# Binder interface review: a Streptomycetaceae sigma-E factor

The target is an RNA polymerase sigma-70 factor of the sigma-E family, from Streptomycetaceae.

Target sequence: MEFEQFAADQWGRLRRTGFLLSGDWHAGEDLAQETLIKVASRWWSIRSQDRAAAFARKALVRTWIDWQRKRSSGELPVDEVQPAAVTSAESGPDDRVLLVDALRRIPPVQRAVLVLRFWEDRSVEETAALLGRKPATVRSDTARGLERMRQLLDGFEAESEVEVAGKGVGR

Starting binder sequence: MDDAEILIRLFKFVIEESKNDPETKVVFLTFLAKVVAAVVEDKDKESQLEILREIIDYLSEHEEDEDVRDVIESLRKLYEKIESR

Computed backbone of the complex, before any changes:
Amino acid sequence: MEFEQFAADQWGRLRRTGFLLSGDWHAGEDLAQETLIKVASRWWSIRSQDRAAAFARKALVRTWIDWQRKRSSGELPVDEVQPAAVTSAESGPDDRVLLVDALRRIPPVQRAVLVLRFWEDRSVEETAALLGRKPATVRSDTARGLERMRQLLDGFEAESEVEVAGKGVGR
Amino acid sequence: MDDAEILIRLFKFVIEESKNDPETKVVFLTFLAKVVAAVVEDKDKESQLEILREIIDYLSEHEEDEDVRDVIESLRKLYEKIESR
């Protein structure tokens, strides 16, 4: 099988995963393209389509983590506001959903954990190995990610039902 | 009341907020179905089946939407697997 057909077969899944990681379809597509370039560079050493697909899915998440590190290192001076503020007009303002905004509020590493654990159906151990973290950290990030999703729902719907169980949000 | 109701409200939110963006809707619906599977895993069998039934019942109100039908089918398979243990 040719690489071009493999890339076409994988494009849909890679871009959807990239969207979940980034909260943006364009960034997700850029991520998918970069991932496929990495697969292409190793195409002759990968013995099967299943192994190439597995490599691509892992490479996507690692590439996104690398992009987050570049942003935090100041490669793009965000406080200078050179890029126009993200405008909802790119996606159509009525098509932009609060879920995309909520997704972006989850810390990048926790998003990667949720995507690997649930979207990719990986174990805690596989997720930990892929991210270079301890399994205990992956478990705690999974729990925190799920709790943050619940909190975002409460913020959207109503605050009148605030539970005053004293369990509030002590730290 | 808590996990099933919260998950139903998340599904309702996705269906309502993404109806003009079908690709985003599919991704979030699929992701939520996988979150349901993870959330119920921590429960006993009776709770797992009850939560799944409540979610499936809600989603069946929207089965004209083929993406919702796909989620229902996924959750029914999970329900049958748990029930048959």
């Amino acid at each position: 099988m040719e690489f071009e057909q493999f890339a076409a077969d994988q494009w849909g899944r890679l871009r959807r995963t990239g969207f979940l990681l980034s909260g943006d379809w364009h960034a997700g597509e850029d991520l998918a393209q970069e991932t496929l370039i990495k697969v292409a560079s190793r195409w002759w050493s990968i013995r099967s389509q299943d192994r190439a697909a597995a490599f691509a899915r892992k490479a996507l998440v690692r590439t996104w983590i690398d992009w987050q590190r570049k942003r935090s290192s100041g490669e793009l001076p965000v406080d200078e506001v050179q890029p126009a503020a993200v405008t909802s007009a790119e996606s159509g303002p009525d098509d932009r959903v609060l879920l995309v905004d909520a997704l972006r509020r989850i810390p990048p590493v926790q998003r990667a954990v949720l995507v690997l654990r649930f979207w990719e159906d990986r174990s805690v151990e596989e997720t930990a190995a892929l991210l270079g973290r301890k399994p205990a950290t992956v478990r705690s990030d999974t729990a925190r990610g799920l709790e943050r999703m619940r909190q975002l729902l409460d913020g959207f719907e109503a605050e009148s039902e605030v539970e005053v169980a004293g369990k509030g949000v002590g730290r | 009341m808590d996990d099933a109701e919260i998950l139903i409200r998340l599904f309702k939110f996705v269906i309502e907020e993404s109806k003009n963006d079908p690709e985003t809707k599919v991704v979030f619906l699929t992701f939520l179905a996988k979150v349901v599977a993870a959330v119920v895993e921590d429960k006993d069998k009776e709770s797992q089946l009850e939560i799944l039934r409540e979610i499936i019942d809600y989603l069946s109100e929207h089965e004209e939407d083929e993406d919702v039908r796909d989620v229902i089918e996924s959750l029914r398979k999970l329900y049958e697997k748990i029930e048959s243990r």

All structures and effects on binding described here are computed predictions, and none has been measured.

## The ends of helix 2 and the edge of helix 1

The first mutant changes binder Glu23 to Ser and Ala38 to Phe, and predicted binding is much weaker. The mutations lie at opposite ends of the binder's helix 2. Ser23 still touches target Trp25 but gives up the glutamate's salt bridge to target Arg15. Phe38 keeps alanine's contact with target Phe118 and also reaches Thr142 and Leu146. The lost charge pair, crowding by the new ring, or both could be responsible, and neither mutation is kept.

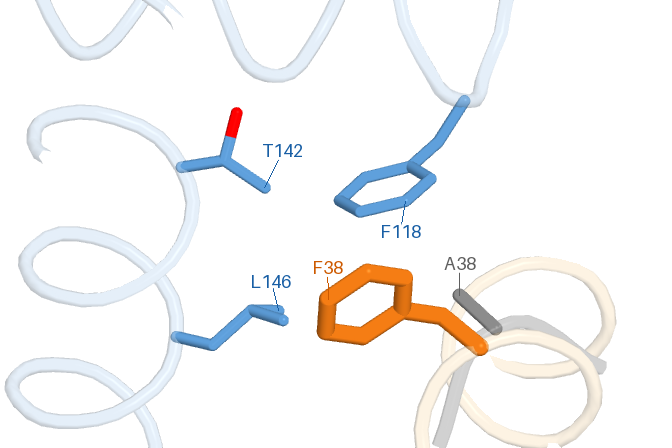
Ala38 to Phe beside target Phe118, Thr142 and Leu146, with the old side chain in gray, the new one in orange and target residues in blue. In every panel, a dashed line is a polar contact in that particular model; the text follows the consensus of the predictions, so the two can differ.

Changing Glu17 to Gln and Ile82 to Val in the starting binder gives stronger predicted binding. Residue 17, in helix 1, only grazes target loop residues Val97 and Leu98 in either form, and residue 82, in helix 4, stays out of the interface. Elsewhere, binder Val35 gains contact with target Phe118. Removing a charge beside a hydrophobic loop may help, but the contacts offer no clear explanation. Both mutations carry forward.

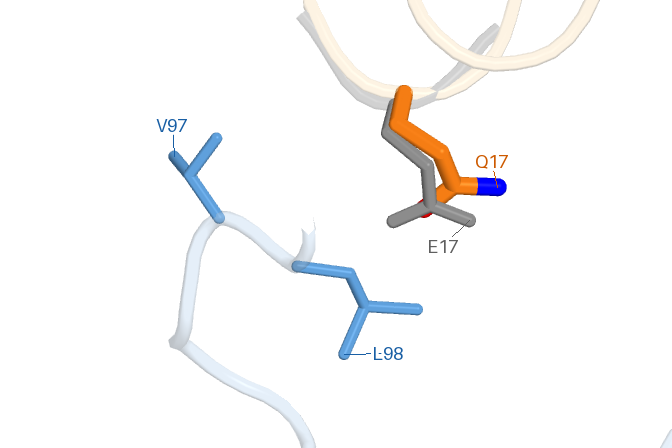
Glu17 to Gln, shown with target Val97 and Leu98.

On that background, binder Ala38 to Gly alone strengthens predicted binding. Alanine rests against target Phe118, whereas glycine hardly reaches it, and binder Phe31 picks up a contact with target Leu20. Glycine usually costs helix stability, so the gain suggests that removing the methyl group lets helix 2 settle more comfortably against the target. Gly38 joins the best design so far.

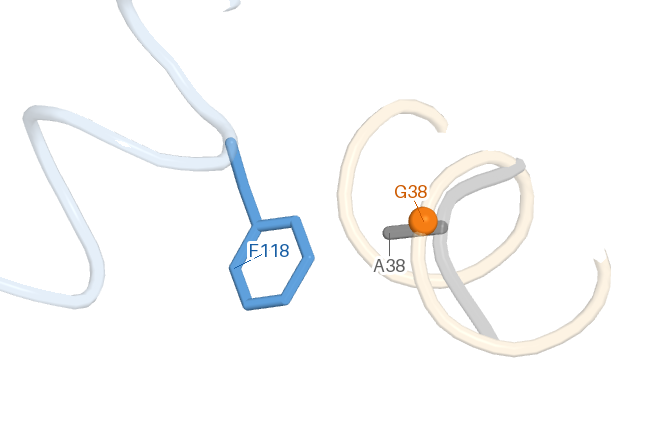
Ala38 to Gly, shown with target Phe118.

## The hydrophobic face of helices 1 and 2

Predicted binding becomes much weaker when binder Phe13 to Val is paired with Phe31 to Leu. In helix 1, Phe13 lies against target Leu98, Leu99, Leu153 and Phe156, while valine makes no lasting contact. In helix 2, Phe31 spans target Leu20, Leu114 and Trp119, and leucine retains only Trp119. Both smaller side chains probably leave hydrophobic surface uncovered, though their costs cannot be separated. Both phenylalanines stay.

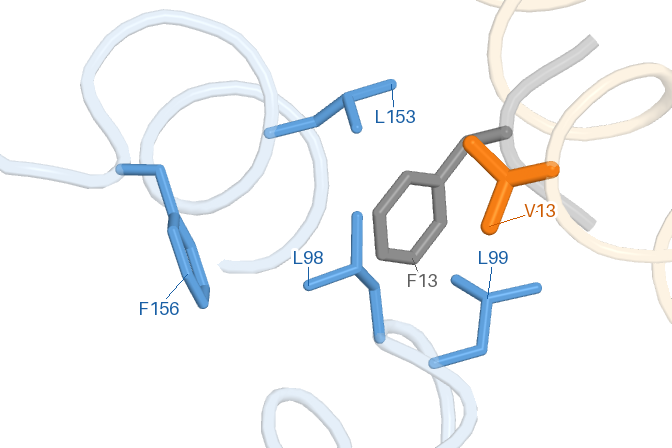
Phe13 to Val, shown with target Leu98, Leu99, Leu153 and Phe156.

The next mutant combines binder Ile6 to Phe with Phe28 to Leu, and its predicted binding is stronger. Where Ile6 touches only target Arg150, Phe6 lies along Met149, Arg150 and Leu153 on the same target helix. Leu28 keeps target Phe19 and Leu99, trading Leu103 for Val97 and Val100.

The effects spread. Binder Asp3 forms a salt bridge with target Arg150, and binder Gln17 meets target Val97 and hydrogen bonds to the backbone of Leu98. Meanwhile, binder Phe13 loses target Leu99 and Phe156, and binder Phe31 loses target Leu114. The face seems to find a better overall fit, for which neither mutation can take sole credit. Both carry forward.

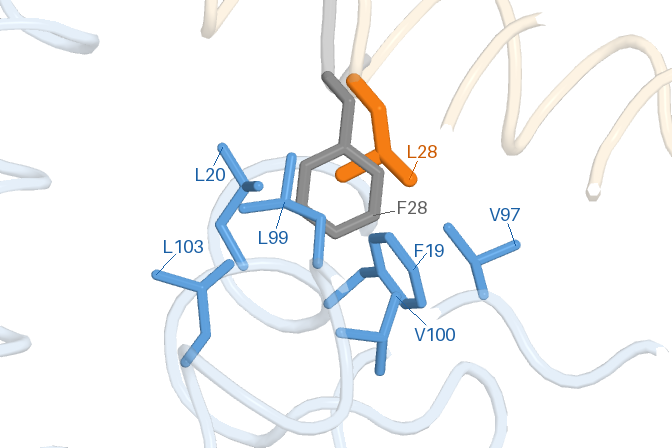
Phe28 to Leu among target Phe19, Leu20, Val97, Leu99, Val100 and Leu103.

With binder Leu28 to Trp and Gly38 to Leu, predicted binding is far weaker. The mutant cannot be placed reliably on the target, so its contacts are unknown. Tryptophan may be too large for the space that Leu28 fills among target Phe19, Val97, Leu99 and Val100, and leucine adds bulk near target Phe118, where even alanine fares worse than glycine. The mutant is set aside.

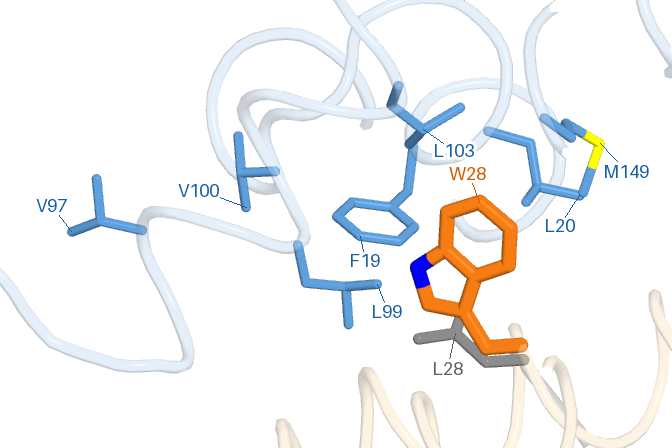
Leu28 to Trp, shown with target residues including Phe19, Val97, Leu99 and Val100.

Binder Lys12 to Ile together with Leu28 to Val also makes predicted binding much weaker. Position 12 has no consistent contact with the target in either form. Val28 holds only target Leu99, letting go of Phe19, Val97 and Val100. Binder Gln17 loses its backbone hydrogen bond and binder Val27 loses target Trp119, although contacts with target Phe156 and Leu114 return. Valine is probably too short here, and its branched shape suits helices less well, but an effect of Ile12 cannot be excluded. Neither mutation is retained.

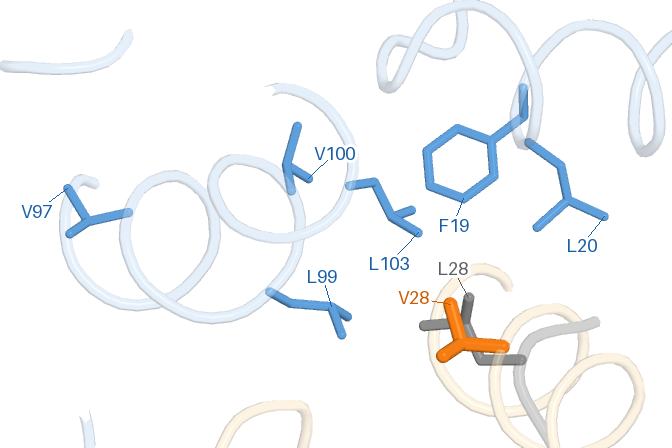
Leu28 to Val among target Phe19, Leu20, Val97, Leu99, Val100 and Leu103.

## Around target Phe118, Trp119 and Leu99

Binder Val35 to Met leaves predicted binding about the same. The longer side chain keeps valine's contact with target Phe118 and extends to Leu146 and Met149, while binder Val39 also meets target Leu146. There appears to be room beside this part of helix 2, but filling it brings no clear gain, perhaps because ordering a flexible methionine has its own cost. The best design so far keeps Val35.

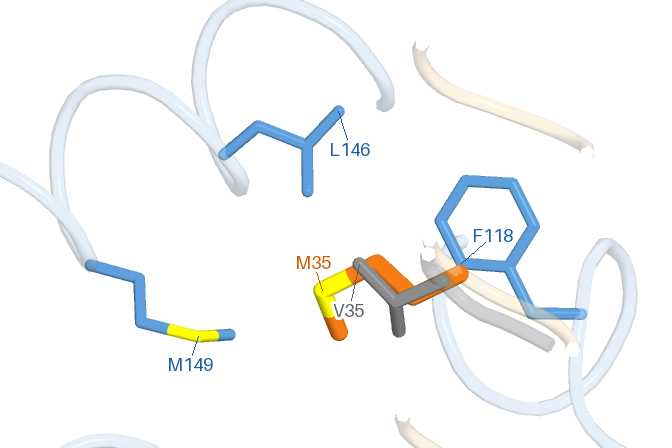
Val35 to Met, shown with target Phe118, Leu146 and Met149.

A mutant carrying binder Val14 to Trp and Leu32 to Tyr has much weaker predicted binding. Both original residues touch target Leu99, as do both replacements, and Tyr32 adds a hydrogen bond to its backbone and a contact with target Met149. However, the binder shifts, and its Arg9, Phe13 and Gln17 lose target Leu153, Leu98 and Val97, respectively. The larger rings may push helix 1 out of position, outweighing the new contacts. Both mutations are dropped.

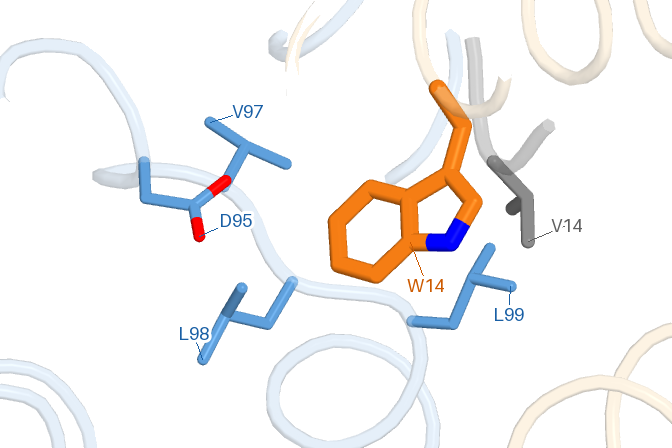
Val14 to Trp near target Asp95, Val97, Leu98 and Leu99, with the old binder laid onto the new pose.

Pairing binder Ser18 to Leu with Phe31 to Leu weakens predicted binding sharply. Ser18, in a loop, only brushes target Val97, and Leu18 finds no stable partner. Phe31 at this stage bridges target Leu20, Leu103 and Trp119, whereas leucine again keeps only Trp119. Binder Gln17 also loses its hold on target Val97 and Leu98. A second large loss involving Leu31 points to a need for the ring, although that mutation is never tested alone. The best design so far is unchanged.

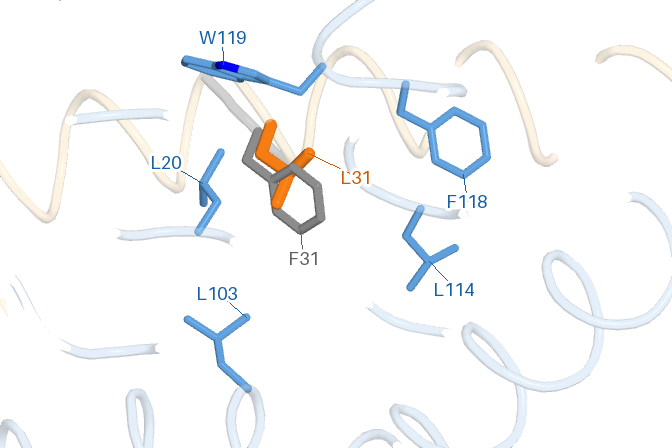
Phe31 to Leu among target Leu20, Leu103, Leu114, Phe118 and Trp119.

When binder Lys34 to Ile accompanies Gly38 to Trp, predicted binding is far weaker. No dependable bound arrangement emerges, so only the old contacts offer clues. Lys34 lies against target Phe118 and Trp119 and forms a salt bridge with Asp121, using both its hydrocarbon stem and its charged tip. Isoleucine cannot supply that charge, and tryptophan may crowd position 38. Lys34 and Gly38 remain.

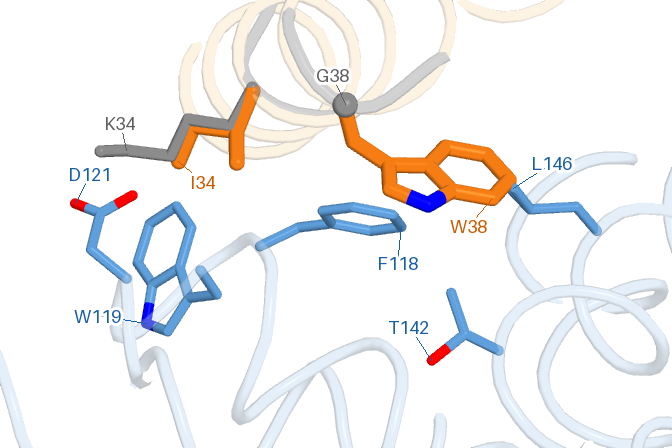
Gly38 to Trp and Lys34 to Ile, with the mutant laid onto the earlier design's pose beside target Phe118, Trp119, Asp121, Thr142 and Leu146.

## The Arg150 helix of the target and the central patch

Mutating binder Phe6 to His and Leu28 to Lys produces much weaker predicted binding. His6 hydrogen bonds to target Asp154 in place of the packing along Met149, Arg150 and Leu153. Lys28 keeps target Phe19 and forms a salt bridge with Asp101, but leaves Val97, Leu99 and Val100. Binder Arg9, Phe13 and Val14 lose contacts as well. The new polar interactions apparently cannot repay the lost hydrophobic burial, and the mutant is discarded.

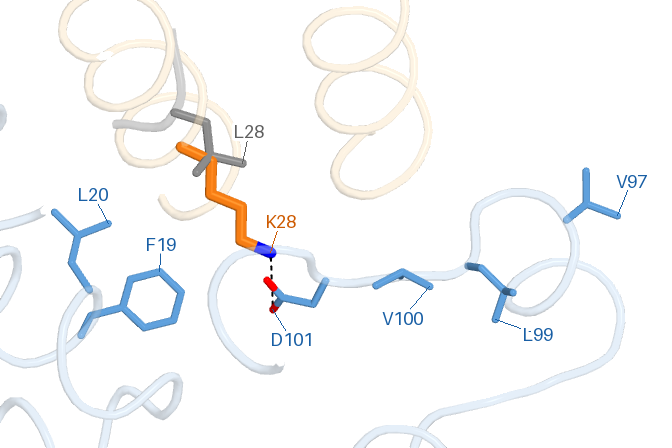
Leu28 to Lys, shown with target Phe19, Leu20, Val97, Leu99, Val100 and Asp101.

For binder Lys12 to Tyr with Phe31 to Thr, predicted binding is again much weaker. The binder's placement is too uncertain to assign contacts. Since Lys12 has no regular target partner, the likelier cause is putting a small polar residue where Phe31 meets target Leu20, Leu103 and Trp119. That fits the Leu31 mutants, though Tyr12 may contribute. Neither mutation carries forward.

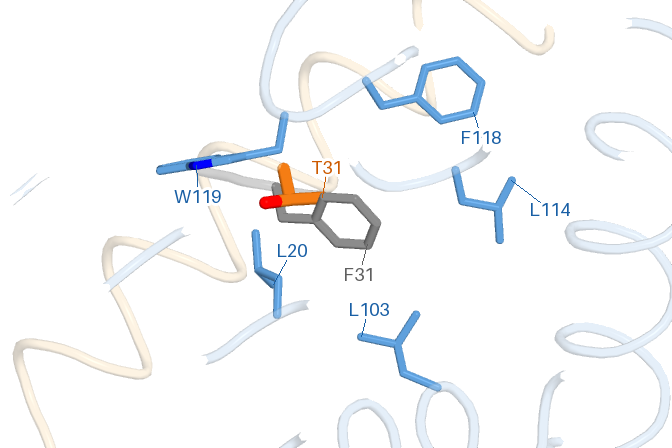
Phe31 to Thr, shown with target Leu20, Leu103, Leu114, Phe118 and Trp119.

Binder Phe6 to Tyr plus Leu32 to His greatly weakens predicted binding. Tyr6 preserves the contacts with target Met149, Arg150 and Leu153, but His32 loses leucine's contact with target Leu99. Nearby, binder Leu28 loses target Val100, and binder Gln17 loses target Val97 and the hydrogen bond to Leu98. Because the losses cluster around target Leu99, the more polar His32 is the stronger suspect. Phe6 and Leu32 stay.

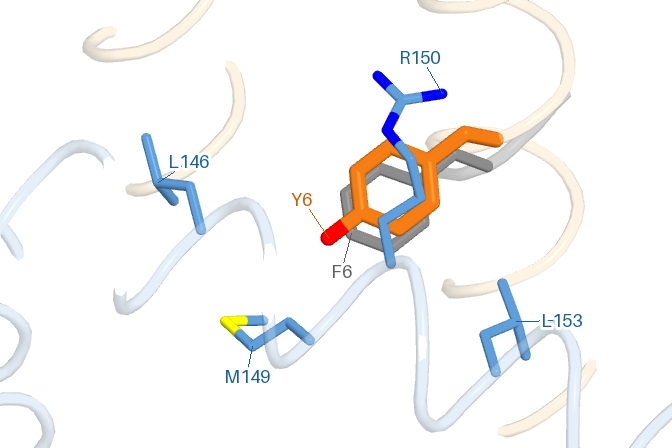
Phe6 to Tyr beside target Leu146, Met149, Arg150 and Leu153.

Combining binder Val14 to Ala with Phe31 to Tyr leaves predicted binding essentially unchanged. Ala14 scarcely reaches target Leu99, which valine contacts. Tyr31 keeps target Leu20 and Trp119 and exchanges Leu103 for Val115. Along helix 1, the salt bridge to target Glu157 passes from binder Arg9 to Lys12. The result fits a preference for an aromatic ring at position 31, with room for a hydroxyl, though opposing effects could cancel. The mutant is not adopted.

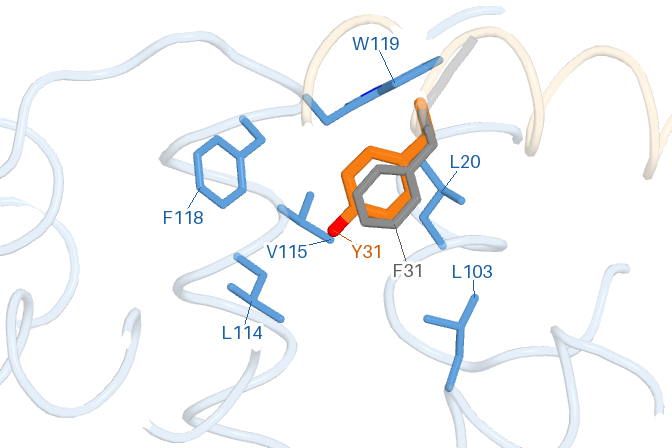
Phe31 to Tyr among target Leu20, Leu103, Leu114, Val115, Phe118 and Trp119.

## Binder position 6 and helix 3

Predicted binding holds roughly level with binder Phe6 to Met and Glu61 to Leu. Met6 touches target Arg150 but not Met149 or Leu153, and binder Gln17 loses its packing against target Leu98. Position 61, in helix 3, makes no persistent target contact before or after. The contacts do not explain why the thinner packing costs so little. The best design so far stands.

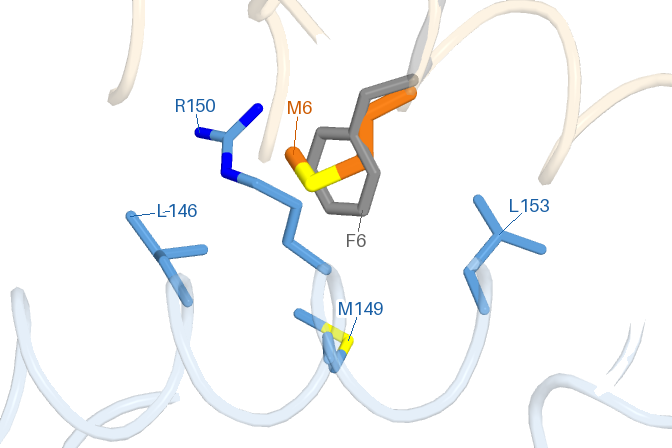
Phe6 to Met beside target Leu146, Met149, Arg150 and Leu153.

On its own, binder Glu61 to Leu makes no appreciable difference to predicted binding. Neither side chain engages the target consistently, although binder Phe13 regains target Phe156. This suggests that Leu61 is not masking a penalty in the previous mutant, and that methionine is tolerated at position 6. Glu61 is kept.

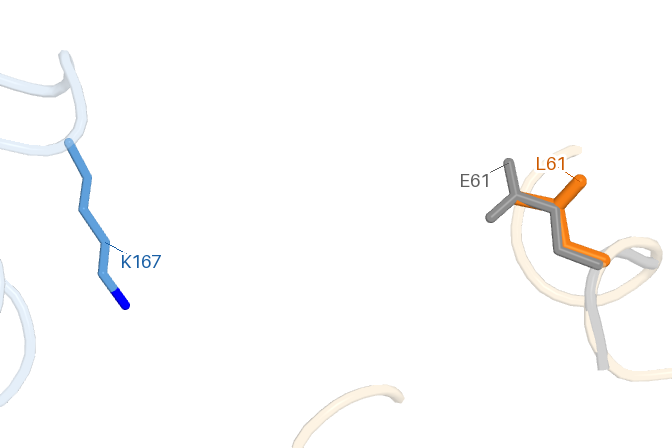
Glu61 to Leu, shown with target Lys167.

## The whole interface

The best design overall carries Ile6 to Phe, Glu17 to Gln, Phe28 to Leu, Ala38 to Gly and Ile82 to Val. Its predicted binding is much stronger than the starting binder's, and its interface is modelled with confidence.

Final binder sequence: MDDAEFLIRLFKFVIEQSKNDPETKVVLLTFLAKVVAGVVEDKDKESQLEILREIIDYLSEHEEDEDVRDVIESLRKLYEKVESR

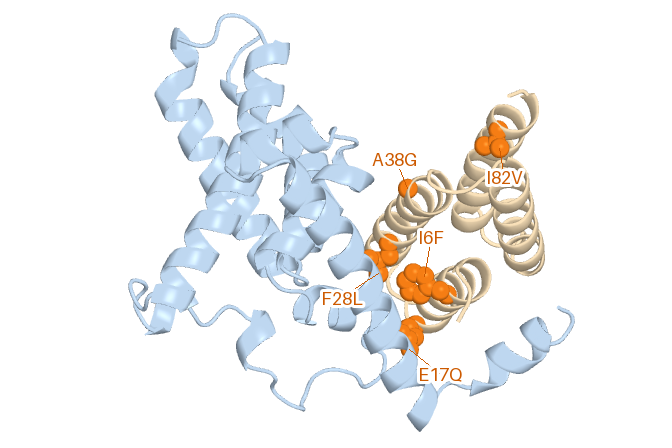
The final complex, with the target in pale blue, the binder in pale orange and side chains that differ from the start as orange spheres.

The predictions favor a closely fitted hydrophobic face centered on binder helix 2. Position 31 appears to need an aromatic ring, Phe or Tyr, between target Leu20 and Trp119. Position 28 does best with leucine against target Phe19, Val97, Leu99 and Val100. Phenylalanine is workable there, while mutants with Trp, Val or Lys fare badly. Binder Val27 spans target Phe19, Leu20, Trp25 and Trp119, and binder Val14 and Leu32 cover target Leu99. On helix 1, the predictions favor Phe or Met at position 6 beside target Arg150, and Phe13 against target Leu98 and Leu153.

Polar contacts border this face in the model. Binder Glu23 pairs with target Arg15 and Arg16, binder Lys34 with target Asp121, binder Asp3 with target Arg150, and binder Arg9 with target Asp154 and Glu157. Binder Gln17 hydrogen bonds to the backbone of target Leu98. These look worth preserving, though none is tested in isolation.

The predictions argue against bulk at position 38, smaller nonaromatic residues at 31, and polar or oversized side chains around target Leu99. Most of these preferences are inferred from paired mutations. The clearest single result is the predicted advantage of glycine over alanine at position 38, where leaving space beside target Phe118 appears to serve better than filling it.